# Design review: a minibinder against a DUF3052 domain-containing protein

This site offers a binder little to grip. It is a largely helical surface of small residues such as alanine, glycine, serine and proline, with a few larger aliphatic side chains and with charges on adjoining loops. The target is a DUF3052 domain-containing protein from Sphingomonadaceae, and the binder is an 88-residue helical miniprotein. All structures and outcomes here are computed predictions, untested by experiment.

Target sequence: MTDPALCKKLGCKPGSVLLLIDCPAAVASRLPEGEAADQPTLILAFVRDKAALSATAPGAIAAYRRGAALWFAYPKKSGSIVSDMSRDDGWDSLSALDLLPVTQIAIDSDWSALRFRYRDEIARLTRASDFPGKAARGD

Starting binder: SDDEEIEPPFEFHKKVAKNDKKLLKKIDKAVKLAKKEDEKKVKKQLKKIKKYLKKMPSTFLVRIAIRALEITLKMLLSIFKKLKKKRQ

Predicted complex (target, then binder):
């Protein structure tokens, strides 16, 4: 059975095309079926540790396009999975590619996820937020 | 020892290759070259892997694997830079 609350957190919408990478069965059952498709709109990759991130990142990032969502799920410290990663530690390989975390959610007792965007993608969103068009609407 | 050994990020390409022994051999060569930190030969070997992938049926995974080669190279170059700084 899909879980609408989890889907909402991840940004799943009607018509979303999910690419799930190394997704635990317990989480996959809560999401729409993942499909191999040319242009996923949401990518969710599970990485237990830095080694898994290094192994998984090239494929996940290669599938990522502007307008999509790129999520990496990592073990919670409060969960049952021992890891050298946390919210704040272990992401240097993505930082080196100018991918920066912008949102965090909880998935379950073992997993949290961070959404990543490129630095220039974040800068464009900030400039759009500060544009005169936004002020012209209100005033 | 273990702190200085790299794990080159080719696991996705190995997954795409699966039972293709010719492609696996090319990937294994790239891994060996990356462990030697031979940047020039790694770039050359990645071009050979790209050429091989382009001859395969153009499935989603094959197309993603072609694009992932540039990302793998960027990650490797970042790793090589870090290792060189550690040795100074």
């Amino acid at each position: 059975m899909t879980d609408p609350a989890l889907c909402k957190k991840l940004g799943c919408k009607p018509g979303s095309v999910l690419l799930l990478i190394d997704c635990p069965a317990a989480v996959a059952s809560r999401l729409p079926e993942g499909e191999a498709a040319d242009q996923p709109t949401l990518i969710l990759a599970f990485v237990r540790d830095k080694a898994a991130l290094s192994a998984t990142a090239p494929g996940a990032i290669a599938a990522y396009r502007r307008g999509a969502a790129l999520w990496f799920a990592y073990p919670k410290k409060s969960g049952s999975i021992v890891s050298d990663m946390s919210r704040d530690d272990g992401w240097d390989s993505l930082s080196a590619l100018d991918l920066l975390p912008v949102t965090q959610i909880a998935i379950d007792s073992d997993w949290s996820a961070l959404r990543f965007r490129y630095r220039d993608e974040i800068a464009r969103l900030t400039r759009a937020s500060d544009f005169p068009g936004k002020a012209a609407r209100g005033d | 020892s273990d702190d200085e050994e790299i794990e080159p990020p080719f696991e996705f390409h190995k997954k795409v290759a699966k039972n293709d022994k010719k492609l696996l051999k090319k990937i294994d060569k790239a891994v060996k070259l990356a462990k030697k930190e031979d940047e020039k030969k790694v770039k050359k070997q990645l071009k050979k892997i790209k050429k091989y992938l382009k001859k395969m049926p153009s499935t989603f995974l094959v197309r993603i694997a072609i694009r992932a080669l540039e990302i793998t190279l960027k990650m490797l170059l970042s790793i090589f830079k870090k290792l060189k700084k550690k040795r100074q």

Binder helix 4 lies across target Pro58, Gly59 and Ala62, reaching from Asp38 to Leu97, while helix 1 meets target Ser54, Ala55 and Gly59. Each swap is made in the binder and judged against the parent, meaning the best design so far. Only a swap that improves on the parent is carried forward.

## 1. Glu11Ala

Glu11, in helix 1, rests against target Ala55. With Glu11Ala, the binder is predicted to be on par with the parent. Alanine keeps the contact, which suggests that the carboxylate adds little.

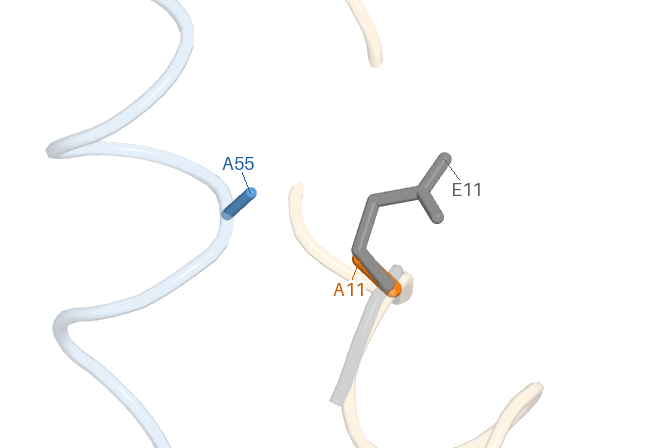
Glu11Ala beside target Ala55, with the old side chain in gray, the new one in orange and the target in blue. Each close-up shows one of several predicted models, with close polar atoms joined by dashes; only those that persist from model to model count as bonds in the text.

## 2. Glu11Val

The same glutamate beside target Ala55 now becomes valine. The swap is computed to be unfavorable for binding. Valine still touches Ala55, so the contacts do not explain the loss. Its β-branched side chain may suit the helix less well than glutamate or alanine does.

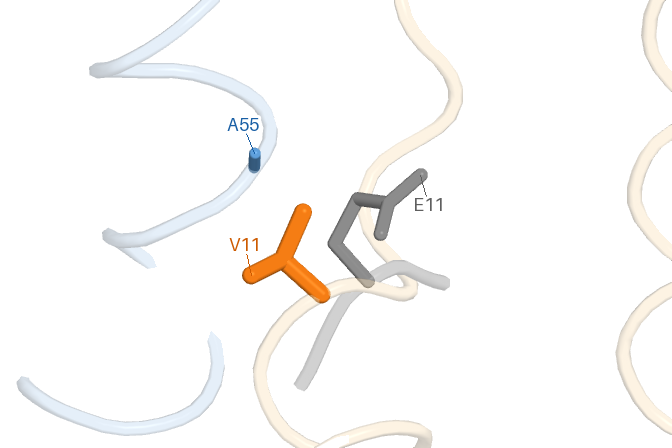
Glu11Val shown with target Ala55.

## 3. Lys18Gly

Lys18 sits in a binder loop and has no lasting contact with the target. Lys18Gly makes for a much better predicted binder, and this variant becomes the parent.

Glycine makes no steady contact either, but the interface adjusts elsewhere. Binder Phe12 gains target Pro58, and binder Arg67 forms a hydrogen bond to the backbone of target Asp38. Binder Phe60, Ile64 and Met75 lose their contacts with target Asp38, Ala62 and Ser54, respectively. Glycine may allow a loop conformation that seats the helices better, although the contacts alone do not establish a cause.

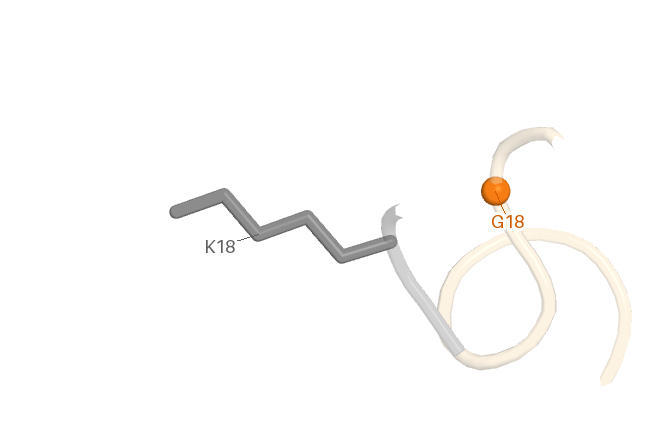
Lys18Gly, with no target residue near enough to be drawn.

## 4. Ile64Val

Ile64, in helix 4, lies against target Gly59 and Ala63. The modelled verdict on Ile64Val is sharply reduced binding. Valine touches target Ala62 instead, while binder Phe12 loses target Pro58 and binder Phe60 trades target Leu19 and Ala36 for Asp38. A new salt bridge from binder Lys82 to target Asp92 does not make up the loss. Isoleucine's extra carbon probably supplies the reach needed to meet such small target residues.

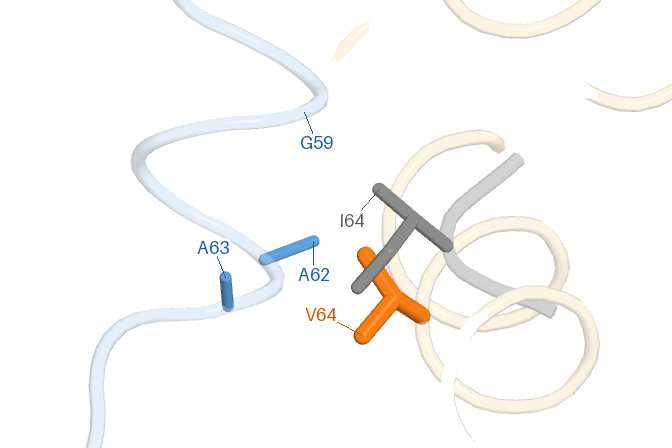
Ile64Val among target Gly59, Ala62 and Ala63.

## 5. Pro8Lys

Pro8, in helix 1, makes no consistent contact with the target. Predicted engagement of the target intensifies with Pro8Lys, so the parent is now Lys18Gly+Pro8Lys.

Lysine lies against target Ala51 and Ser54. Binder Ile64 and Met75 regain target Ala62 and Ser54, respectively, binder Phe60 moves from target Ala36 and Ala37 to Pro40, and binder Phe12 loses target Pro58. The lysine forms no salt bridge, so the benefit may come from packing by its long side chain or from relieving proline's constraint on the backbone.

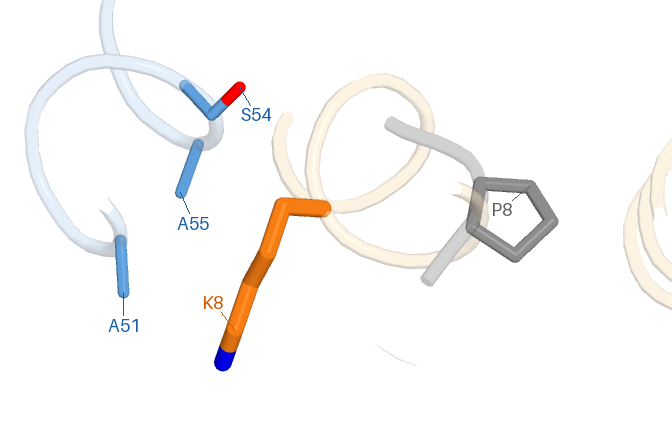
Pro8Lys near target Ala51, Ser54 and Ala55, with the old binder laid onto the new pose.

## 6. Ala68Ser

Ala68, in helix 4, sits against target Pro58. The Ala68Ser variant is expected to bind about as well as the parent. Serine keeps that contact, and binder Phe60 picks up target Ala36 and Ala37. There appears to be room for a hydroxyl, but no reward for it.

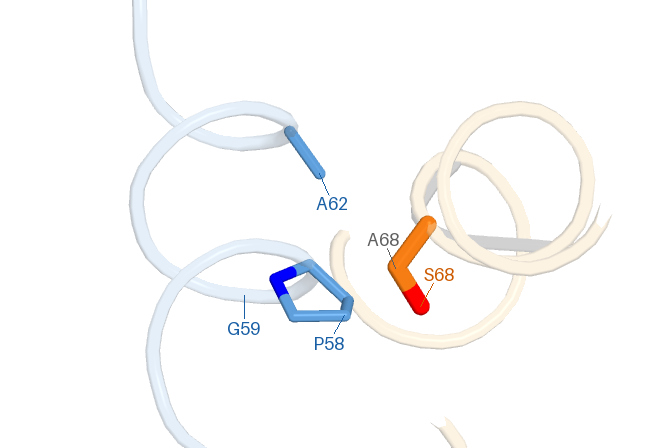
Ala68Ser facing target Pro58, Gly59 and Ala62.

## 7. Arg63Leu

Arg63, in helix 4, forms a salt bridge with target Asp38. Arg63Leu is predicted to be neutral for binding. Leucine has no stable target contact, while binder Phe60 adds target Ala37. The bridge may be worth little overall, as is common when water competes for both charges.

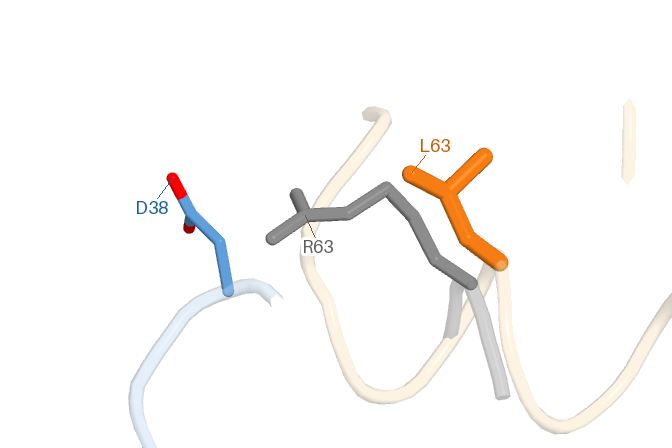
Arg63Leu shown with target Asp38.

## 8. Met75Arg

Met75, in helix 4, contacts target Ser54, Ala57, Pro58 and Leu97. Against this target, Met75Arg makes for a worse predicted binder. Arginine exchanges those partners for target Ser93, and binder Lys8 loses target Ala51. The mostly nonpolar patch probably cannot accommodate a charged guanidinium group.

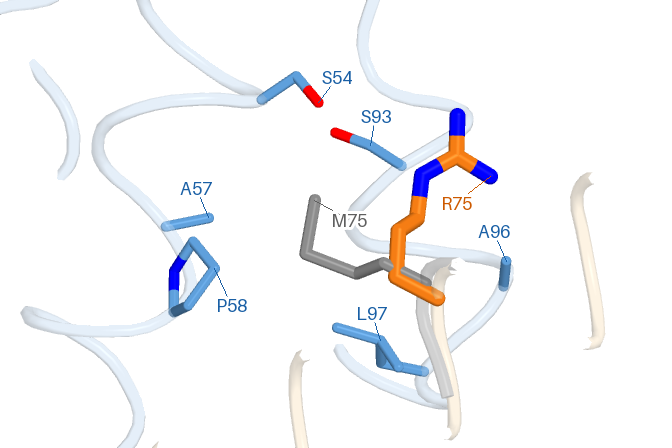
Met75Arg amid target Ser54, Ala57, Pro58, Ser93, Ala96 and Leu97.

## 9. Phe12Trp

Phe12, in helix 1, covers target Gly59. The computed verdict on Phe12Trp is unchanged binding. Tryptophan covers the same glycine, while binder Phe60 shifts its contacts and binder Arg67 gains a hydrogen bond to the backbone of target Asp38. Either ring can apparently lie over the backbone that glycine leaves exposed.

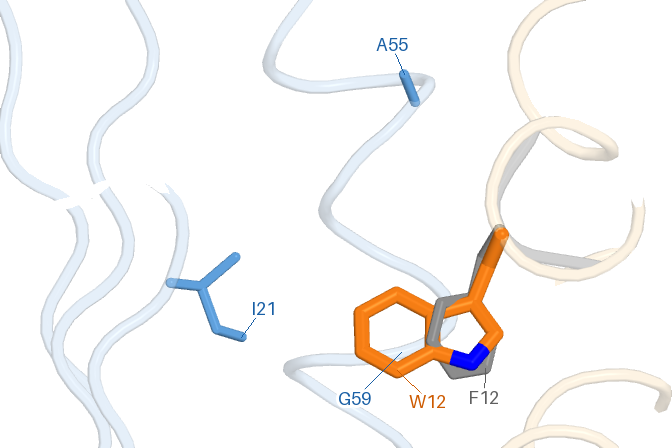
Phe12Trp near target Ile21, Ala55 and Gly59.

## 10. Arg63Tyr

Tyrosine replaces the arginine paired with target Asp38. Modelled engagement of the target persists unchanged. The salt bridge disappears, tyrosine finds no steady partner, and binder Phe60 adds target Gln39. Together with the leucine variant, this suggests that the charge pair is dispensable.

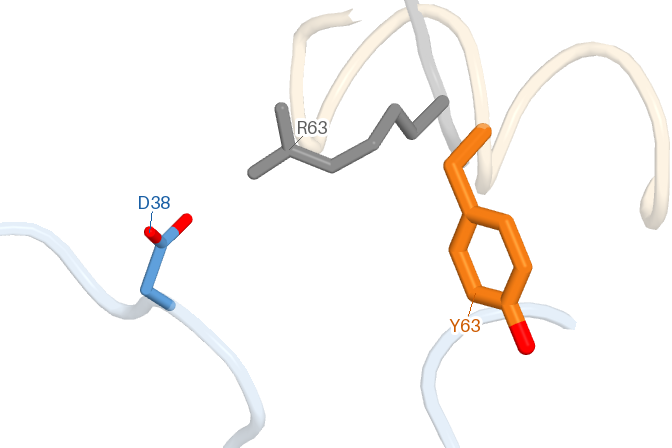
Arg63Tyr shown with target Asp38.

## 11. Met75Leu

Leucine replaces the methionine that spans target Ser54, Ala57, Pro58 and Leu97. With Met75Leu, the binder is predicted to match the parent. Leucine keeps Pro58 and Leu97, gives up the others and adds target Ser93. Set beside the arginine result, this implies that nonpolar packing matters more than methionine's exact shape.

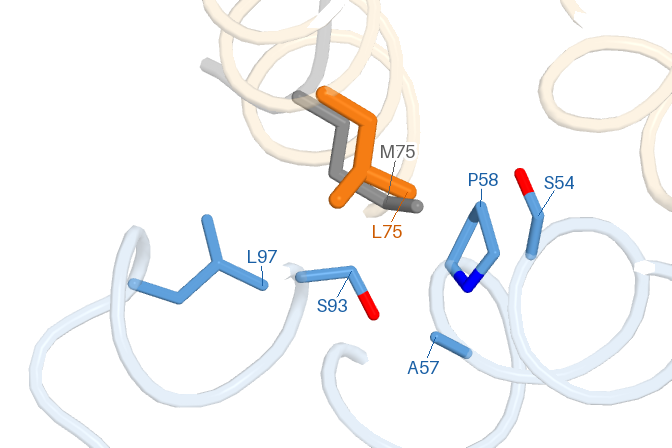
Met75Leu among target Ser54, Ala57, Pro58, Ser93 and Leu97.

## 12. Arg67Phe

Arg67, in helix 4, leans on target Ala62 and hydrogen-bonds to its backbone, but also lies near the positive charge of target Arg65. Arg67Phe is computed to be neutral for binding. The ring only grazes Ala62. Relief from charge repulsion may offset the lost hydrogen bond and packing, or none of these may matter much.

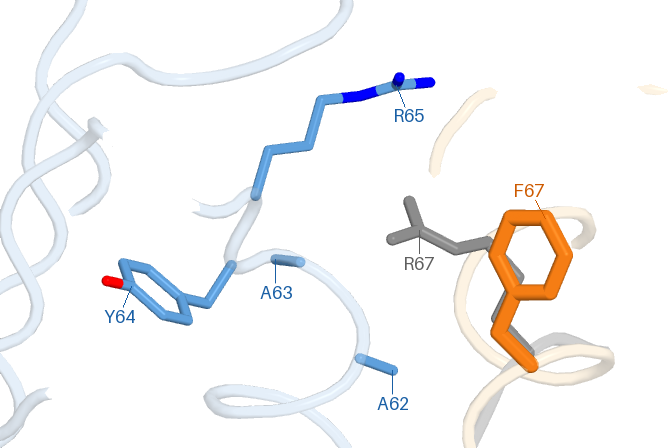
Arg67Phe alongside target Ala62, Ala63, Tyr64 and Arg65.

## 13. Ile71Pro

Ile71, in helix 4, presses on target Pro58 and Ile61. Ile71Pro makes for an essentially unchanged binder in the prediction. Proline keeps both contacts, so its nonpolar ring may stand in for isoleucine. Proline usually strains a helix, however, and this tolerance deserves caution.

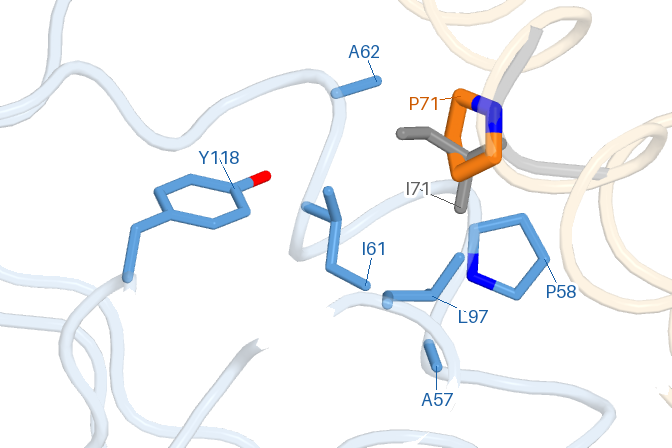
Ile71Pro with target residues including Pro58, Ile61, Ala62 and Leu97.

## 14. Ala68Ile

Isoleucine replaces the alanine that faces target Pro58. The predicted verdict on Ala68Ile is greatly reduced binding. Isoleucine touches target Pro58 and Gly59, and the whole binder shifts. Binder Lys8, Glu11 and Phe12 lose target Ser54, Ala55 and Gly59, respectively, while binder Glu5 and Pro9 take up contacts around target Lys50 and Ser54. The added bulk probably pushes the binder out of a close fit that alanine and serine allow.

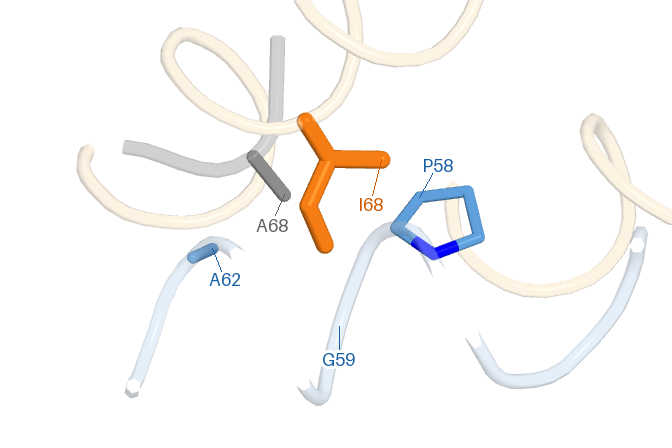
Ala68Ile facing target Pro58, Gly59 and Ala62.

## 15. Phe60Lys

Phe60, in helix 4, rests on the target loop at Asp38 and Pro40. Computed engagement by the Phe60Lys variant holds steady. Lysine touches Asp38 without forming a salt bridge, and binder Ile64 loses target Ala63. The ring seems inessential, which fits its changing partners in earlier variants.

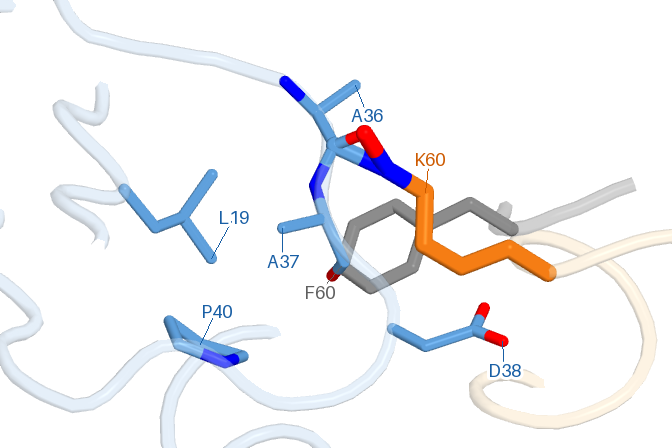
Phe60Lys near target Leu19, Ala36, Ala37, Asp38 and Pro40.

## 16. Ala68Gly

This swap removes the methyl group that meets target Pro58. The Ala68Gly binder is expected to be on par with the parent. Glycine only brushes target Pro58 and Ala62, while binder Phe12 gains contact with Pro58. Across glycine, alanine, serine and isoleucine, the likeliest requirement is small size.

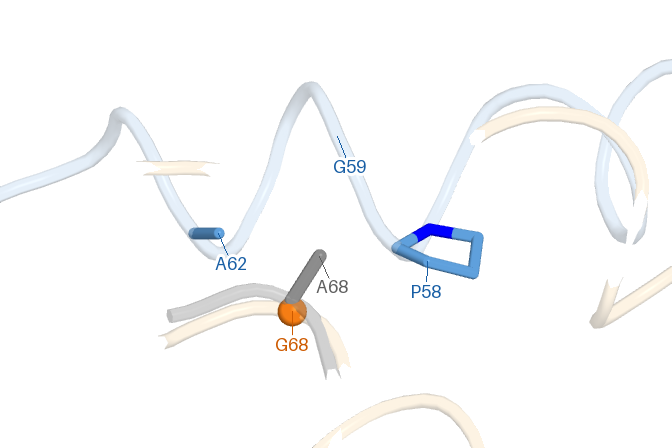
Ala68Gly shown with target Pro58, Gly59 and Ala62.

## 17. Met75Asn

Asparagine replaces the methionine lying against target Ser54, Ala57, Pro58 and Leu97. Met75Asn is predicted to be unfavorable for binding. It makes only glancing contact with target Ser54, Pro58, Ser93 and Leu97, and binder Lys8 loses target Ala51. The short, polar amide probably cannot supply the nonpolar packing of methionine or leucine.

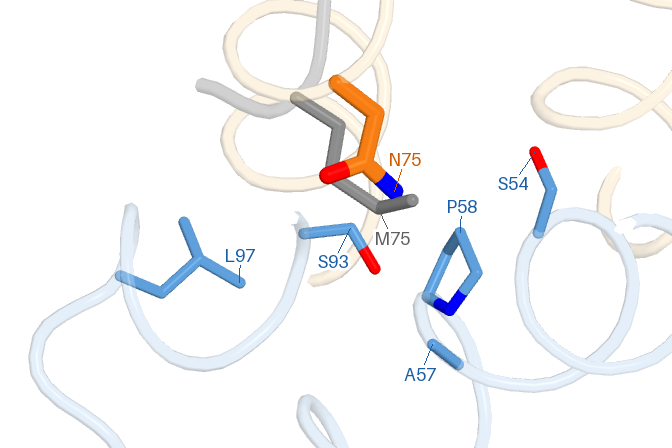
Met75Asn among target Ser54, Ala57, Pro58, Ser93 and Leu97.

## The resulting design

The best design is Pro8Lys+Lys18Gly. It is predicted to bind far better than the starting binder, and its interface is modelled with confidence.

Final binder: SDDEEIEKPFEFHKKVAGNDKKLLKKIDKAVKLAKKEDEKKVKKQLKKIKKYLKKMPSTFLVRIAIRALEITLKMLLSIFKKLKKKRQ

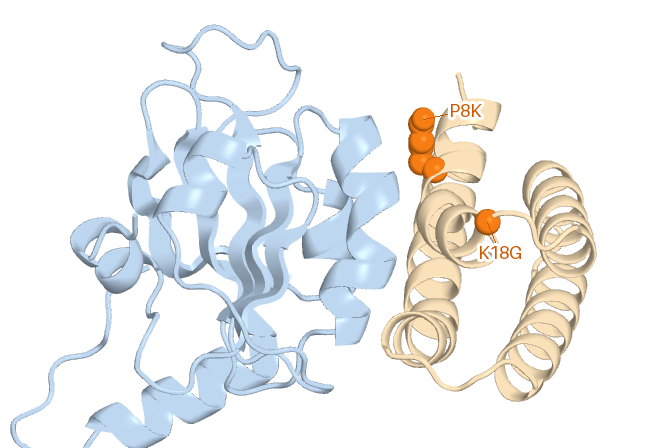
The final complex, with the target in pale blue, the binder in pale orange and the Pro8Lys and Lys18Gly swaps as orange spheres.

## What this target wants

The predictions favor close nonpolar packing of binder helix 4 against the target surface from Ser54 to Ala63, together with Leu97. On the binder, position 64 appears to need the reach of isoleucine, position 68 a small residue, and position 75 a hydrophobic side chain such as methionine or leucine. They also favor lysine at binder position 8, extending the interface to target Ala51, and glycine in the loop at 18, away from the contact surface.

Binder positions 60, 63 and 67 each accept quite different chemistry, at least when changed singly. Position 12 takes either aromatic ring tried, and position 71 keeps its packing with isoleucine or proline. The predictions argue against valine at 11, charged or polar side chains at 75 and, most strongly, shortening Ile64 or placing a bulky residue at 68.